User: My target is the molybdenum cofactor biosynthesis protein MoaD from Halorhodospira halochloris, and my binder is an antibody Fv.

Target: MSTTKEHIAVYIEFFGAFREYGTGVELSLESGCRAEQVKLALESTIGSGAANLLTHSVLADEEQILGPDWQLDKPAHLAILPPVSGG

Starting design: VH: QVQLVQSGGEVKKPGASVKVSCKASGYTTTGTTTSWVRQAPGQGLEWMGWILPKFGTAKYAQKVQGRVSMTIDTHTSTANMELRSLRSDDTAVYYCAKKLSDSDSYSYGKYTYVWGQGTTVTVSS VL: DVVMTQSPLSLPVTLGQPASISCRSSQSYLFSGGHPYTSWFQQRPGQSPRRLIYKLDERDSGVPDRFSGSGSGTDFTLKISRVEAEDVGVYYCMQRYRSLYTFGGGTKVEIK

Predicted starting complex, target first:
């Protein structure tokens, strides 16, 4: 039943308020990870002090924000984008 | 069906500014970048920048950094690129490009990548 | 800054035959094991550009399967398995480096 999942390299570039944690970070994540799982892994890496910021932030790739149907299937260069203003 | 429609061509003097607009049809306003690319006469493509409208996040090519501003009005689905302090070597056709959908159901990877028709900007004395 | 070098600059082709266009970046991509973010565009005479390939090897919607992309490191290739008359035009590669993008100089494809 269980299959061994491959790990895939993900680079997350930091924007806005995330720049206080550096320019970006490389993660190794399971194939099939969804965007919310990537955000959780990012929190584990940069620290729980970023939890509230991450809750209000979105991941994007070069063309679009990652929606709930996105799954990690290839090495990816993503951006973590914090809100800059309330709507 | 889905398309990007750009504003008309313009003739400008050196030192002036130009604003090129790019209006999207379809269900396009959430979460996709708009890229701007120009092409000088007889030359290749040159990337100028992109904007992601949700947070106003933009990146610009170094050659135009400081002279360019990219914005988007999500209510009208219209992206704008303003280039200031124009020079003769800014003469080009300016294109916008964006992933678009003809449906109000958005999903990753279901969009069509579309280019505008181009806007000719001529900078001459 | 990344420089993208395309070859050949001009590619005369015979209808029905394969064609291949190369693109080389001056720098390797940033992260270990990273997937090259190479895209390929076509511009037919008098038209706006059209994206063919993104993320190295993924065809955009509506792009015929005779187009394929490949590569690794600094070397990337667009292949057309069987050239058709509509494939005439200029082809550009584009590489992502960090948050910035650079086009190659173009390859003009013409029918012999």

How does it sit?

Reply: The heavy chain covers target Phe15, Ile65 and Leu81 to Pro83. The light chain reaches Tyr11, Glu26 and Lys74 to His77, and both meet the acidic Asp61 to Glu63 loop. All structures and binding effects here are computed, not measured. Numbering is sequential along each chain; residues not marked heavy or light are the target's.

User: Round one takes heavy glycine 31 to proline and heavy phenylalanine 55 to leucine. The glycine hydrogen-bonds to Ile65, backbone to backbone; the phenylalanine lies against Val58 and Leu81 to Pro83.

Reply: This is predicted to bind worse, with no reliable placement. Proline lacks a backbone NH and may disrupt that pairing, though neither mutation is isolated.

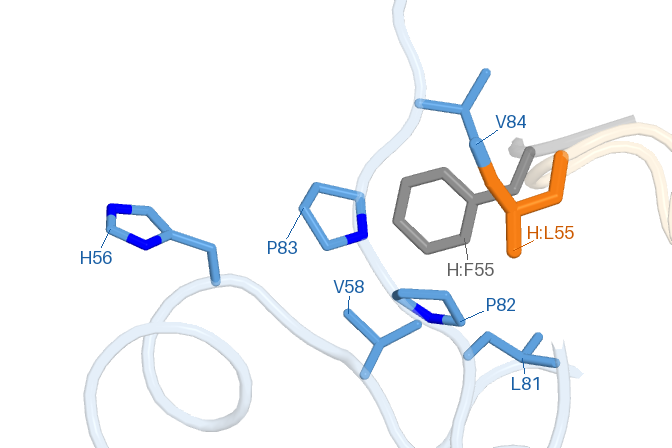
Heavy phenylalanine 55 to leucine near Leu81 and Pro83, with the old side chain gray, the new orange and target residues blue. Here and below, any dashes link polar atoms that lie close in one sampled model; the text follows the consensus of the predictions, so the two can differ.

User: What about heavy phenylalanine 55 to arginine, heavy serine 107 to histidine and light histidine 35 to valine? The serine grazes Asp69; the histidine rests on Pro75.

Reply: Predicted binding is about unchanged. Heavy Arg55 lies along the same patch and hydrogen-bonds to the His56 and Pro82 backbones, perhaps compensating for the ring. The other contacts persist.

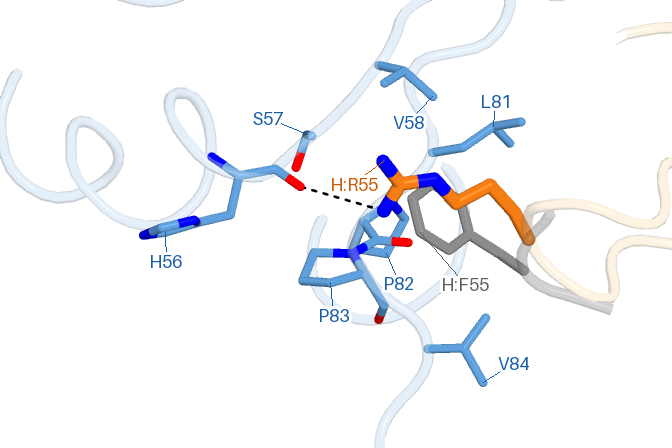
Heavy phenylalanine 55 to arginine near His56 and Pro82.

User: Try heavy threonine 32 to tyrosine, heavy tyrosine 108 to serine and light arginine 96 to threonine. Respectively, they touch Gln64, brush Asp69, and bond with Glu62 and His77.

Reply: Expect a similar binder. Heavy Tyr32 still meets Gln64, while the other two lose contact. New hydrogen bonds, light Lys55 to Lys74 and light Tyr101 to Glu62, may offset the lost salt bridge.

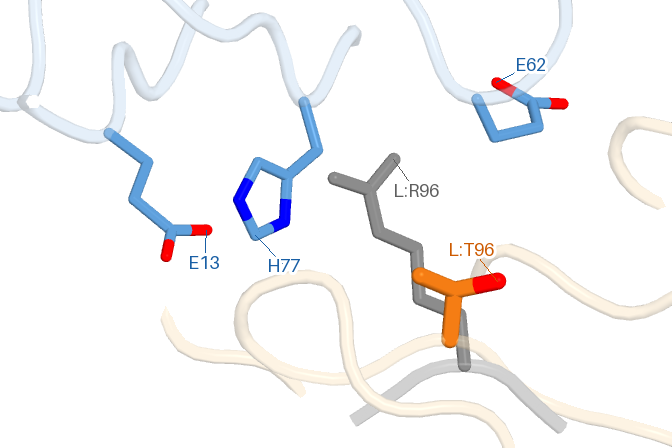
Light arginine 96 to threonine near Glu62 and His77.

User: And heavy threonine 57 to arginine with light aspartate 57 to alanine? The threonine contacts Phe15; the aspartate pairs with Lys74.

Reply: The variant is expected to be a much weaker binder, and its pose is uncertain. Crowding at Phe15 or losing the charge pair could be responsible.

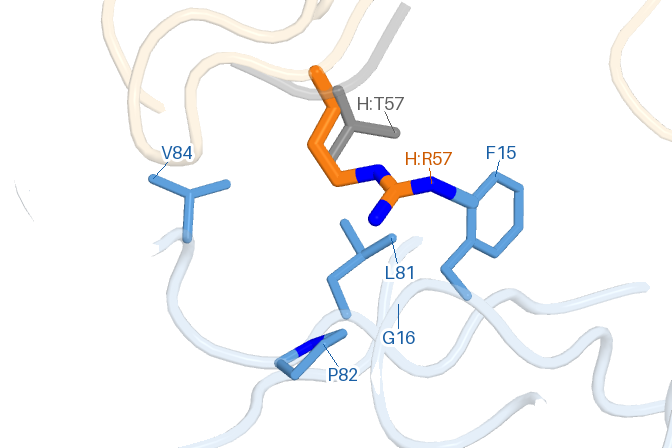
Heavy threonine 57 to arginine near Phe15 and Leu81.

User: Next is heavy leucine 52 to aspartate, where the leucine meets Ile65, plus heavy tyrosine 108 to valine, beside Asp69.

Reply: It is predicted to destabilize the complex greatly, leaving no trustworthy pose. Heavy position 108 tolerates serine in round three, so a charge against hydrophobic Ile65 is the likelier cause.

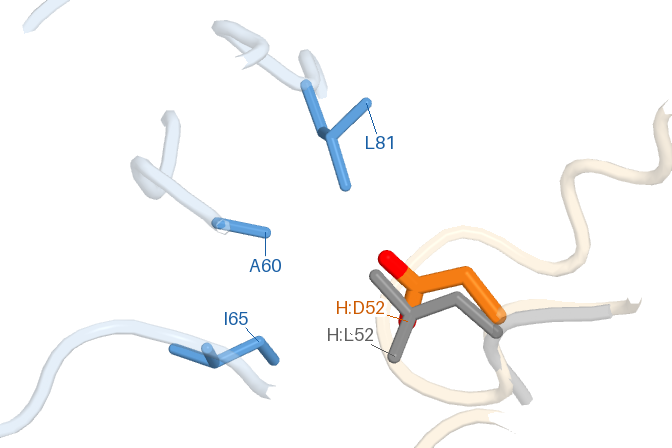
Heavy leucine 52 to aspartate near Ile65, overlaid on the baseline pose.

User: How about light histidine 35 to aspartate and light tyrosine 37 to serine? The histidine touches Pro75; the tyrosine touches Glu62, Ala76 and His77.

Reply: Together they are predicted to bind better, and become the baseline. Light Asp35 makes no lasting contact and light Ser37 only grazes Glu62, but heavy Tyr106 gains Pro68 and light Lys55 hydrogen-bonds to Lys74. Less bulk may let the antibody settle differently.

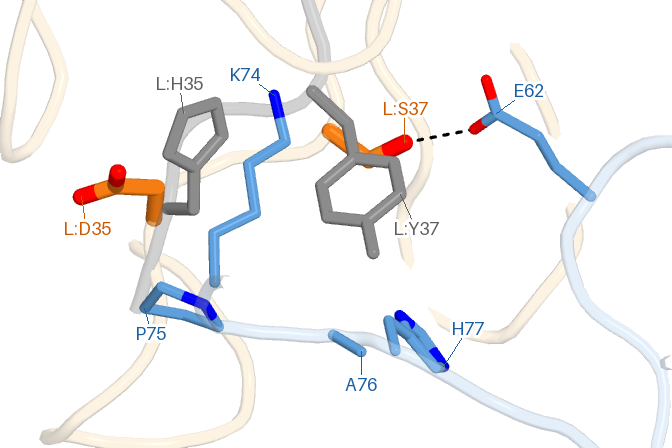
Light histidine 35 to aspartate and tyrosine 37 to serine near Glu62, Pro75 and His77.

User: Round seven takes heavy glycine 31 to serine and heavy serine 101 to tyrosine. The glycine pairs with Ile65; the serine holds nothing consistently.

Reply: A stronger binder is expected, so both carry forward. Heavy Ser31 keeps the backbone bond and adds packing against Ile65, while heavy Tyr101 reaches Gln64 with a hydrogen bond. These additions plausibly outweigh heavy Tyr108 leaving Gln64 and Trp70.

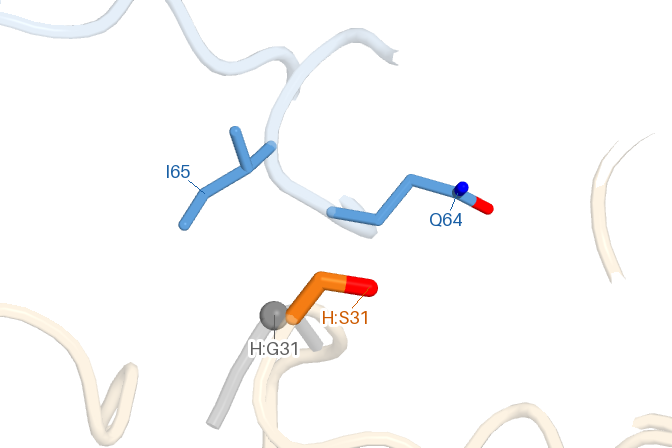
Heavy glycine 31 to serine beside Gln64 and Ile65.

User: What of heavy phenylalanine 55 to valine and light arginine 98 to phenylalanine? The ring covers Leu81 to Pro83; the arginine skims Glu13, Thr23 and His77.

Reply: The prediction hardly moves. Heavy Val55 retains only Leu81, while light Phe98 settles against Tyr11 and Glu13, possibly an even trade in packing.

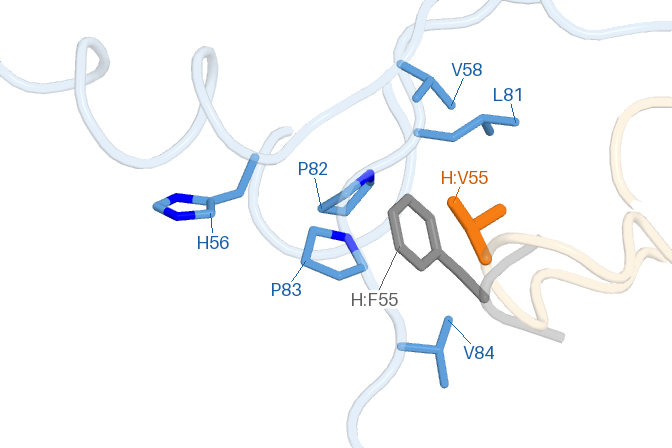
Heavy phenylalanine 55 to valine near Leu81, Pro82 and Pro83.

User: Consider light glycine 33 to aspartate and light tyrosine 101 to arginine. The glycine sits loosely by Ala9, Glu26 and Pro75, the tyrosine by Glu62.

Reply: These are predicted to destabilize the complex. Light Arg101 hydrogen-bonds to the Glu62 backbone, but light Asp33 only brushes Pro75 and light Phe31 loses Tyr11. Replacing a flexible glycine near Glu26 with an acid may strain the loop.

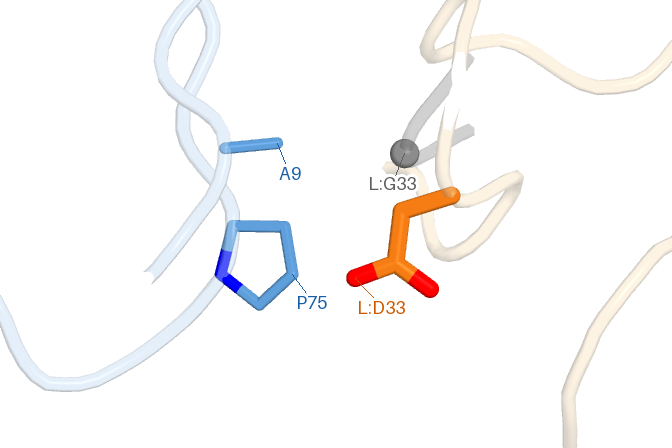
Light glycine 33 to aspartate near Ala9 and Pro75.

User: Then heavy threonine 32 to histidine and light glutamate 58 to glutamine? The threonine contacts Gln64; the glutamate forms a salt bridge with Lys74.

Reply: The pair is predicted to bind worse. Heavy His32 keeps Gln64, but heavy Tyr101 loses its bond there, and neutral light Gln58 scarcely reaches Lys74. Either loss could matter.

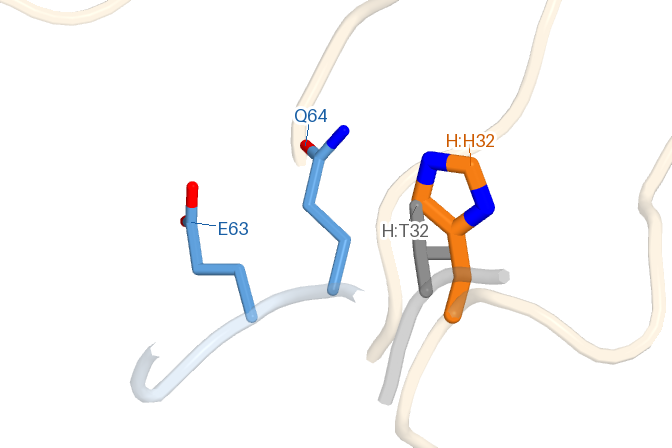
Heavy threonine 32 to histidine beside Glu63 and Gln64.

User: Take heavy tyrosine 113 to phenylalanine and light serine 32 to threonine. The tyrosine grazes Glu63; the serine hydrogen-bonds to Glu26.

Reply: No real change in binding is predicted. Both keep their contacts, probably because threonine retains a hydroxyl and the tyrosine's contributes little.

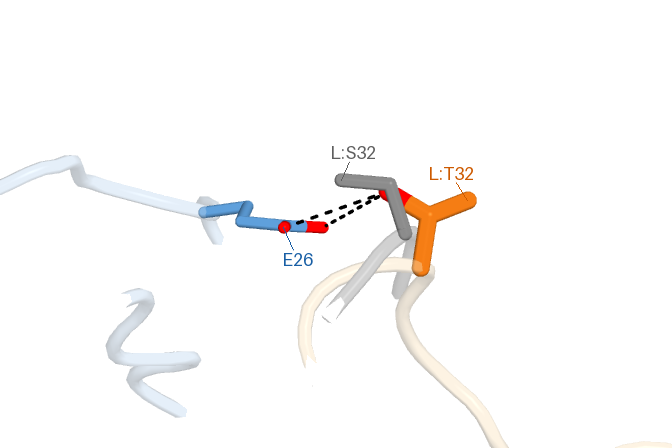
Light serine 32 to threonine beside Glu26.

User: Round twelve combines heavy threonine 33 to arginine, heavy phenylalanine 55 to valine and heavy tyrosine 111 to arginine. The threonine bonds to the Glu62 and Glu63 backbones, the phenylalanine covers Leu81 to Pro83, and the tyrosine has no regular partner.

Reply: This one is expected to be a weaker binder. Heavy Arg33 adds a bond to the Asp61 backbone, but light Lys55 loses its salt bridge there. Heavy Val55 keeps only Leu81, and heavy Arg111 finds no partner. The lost bridge and packing may explain it.

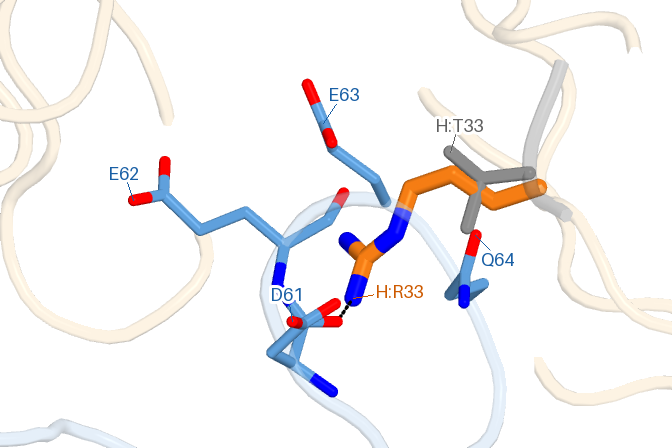
Heavy threonine 33 to arginine beside Asp61 to Gln64.

User: Suppose heavy threonine 33 to arginine and heavy phenylalanine 55 to valine come instead with light arginine 98 to phenylalanine, where the arginine skims Glu13?

Reply: Predicted binding stays level with the baseline. Heavy Arg33 keeps the Glu63 backbone pairing, though heavy Lys99 loses its salt bridge there. Light Phe98 again meets Tyr11. Comparison with round eight suggests heavy Arg33 is roughly neutral.

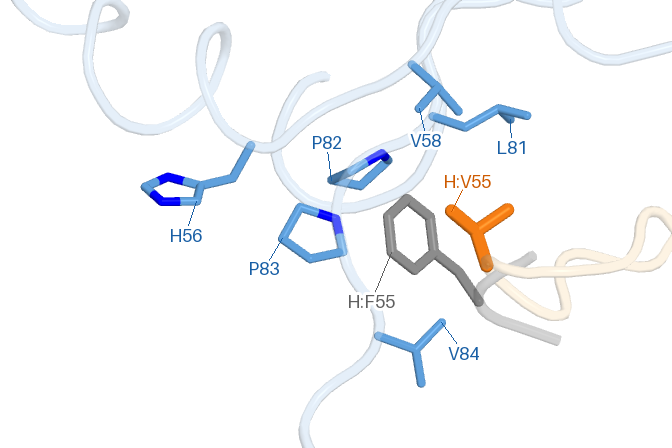
Heavy phenylalanine 55 to valine near Val58 and Leu81.

User: What happens with heavy lysine 99 to glutamate and light arginine 98 to glutamate? The lysine bonds with Glu63 and Gln64; the arginine lies near Glu13.

Reply: The antibody is predicted to bind worse, in a different pose. Heavy Glu99 hydrogen-bonds to Ser48 and light Glu98 loses contact. Repulsion from the acidic surface is a likely reason.

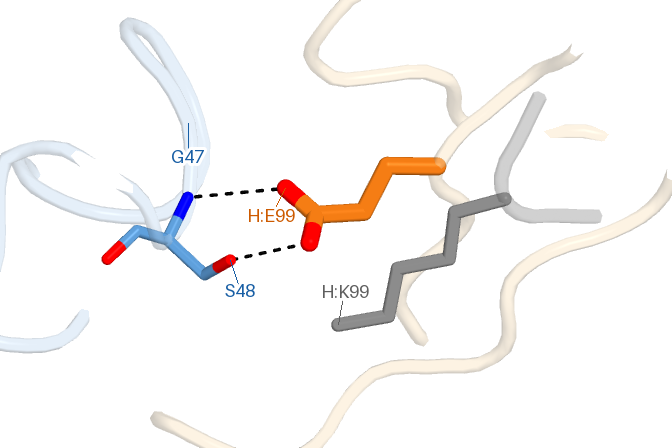
Heavy lysine 99 to glutamate near Gly47 and Ser48, with the old binder overlaid on the new pose.

User: And light phenylalanine 31 to arginine, light aspartate 35 to asparagine and light arginine 98 to serine? The phenylalanine covers Ala9, Tyr11 and Glu26, the aspartate now bonds to His77, and the arginine skims Glu13.

Reply: They are predicted to stabilize the complex and become the baseline. Light Arg31 hydrogen-bonds to Glu26 through its backbone, light Asn35 loses His77, and light Ser98 stays peripheral. Light Tyr29 gains Tyr11 and light Ser37 bonds to Glu62, suggesting a better-seated loop, though no single mutation can be credited.

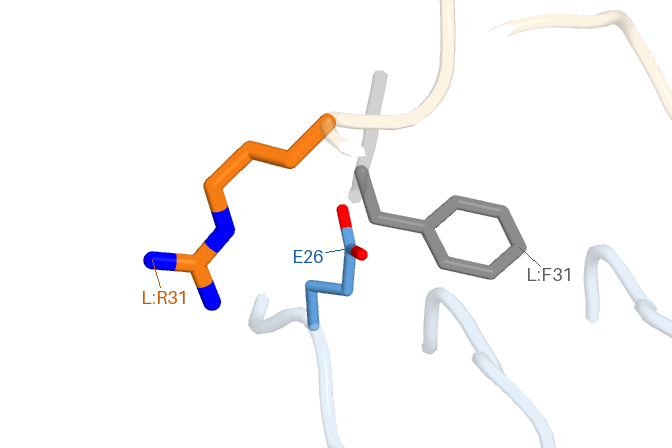
Light phenylalanine 31 to arginine beside Glu26, with the old binder overlaid on the new pose.

User: Which design comes out best?

Reply: That baseline, predicted to bind far better than the start, with a confidently modelled interface. It carries heavy Ser31 and Tyr101, and light Arg31, Asn35, Ser37 and Ser98.

Final design: VH: QVQLVQSGGEVKKPGASVKVSCKASGYTTTSTTTSWVRQAPGQGLEWMGWILPKFGTAKYAQKVQGRVSMTIDTHTSTANMELRSLRSDDTAVYYCAKKLYDSDSYSYGKYTYVWGQGTTVTVSS VL: DVVMTQSPLSLPVTLGQPASISCRSSQSYLRSGGNPSTSWFQQRPGQSPRRLIYKLDERDSGVPDRFSGSGSGTDFTLKISRVEAEDVGVYYCMQRYSSLYTFGGGTKVEIK

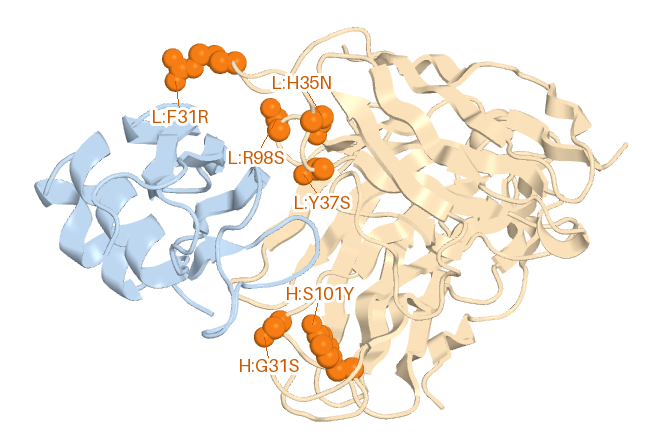
The final complex, target pale blue and binder pale orange, with mutated side chains as orange spheres.

User: What does this target want?

Reply: The predictions favor backbone pairing from heavy Ser31 and Thr33 to Ile65 and Glu63, hydrophobic cover from heavy Trp50 and Leu52 on Phe15 and Ile65, and hydrogen bonds from heavy Tyr101 to Gln64 and small light Ser37 to Glu62. Light Tyr29 covers Tyr11, while heavy position 55 accepts varied side chains.

They also favor matched charges: heavy Lys99, light Arg51 and light Lys55 facing the acidic loop, and light Asp57 and Glu58 facing Lys74. Judging from combined mutations, avoid neutralizing those two acids, proline at heavy 31, bulk at heavy 57, and acids at heavy 52, heavy 99 or light 33.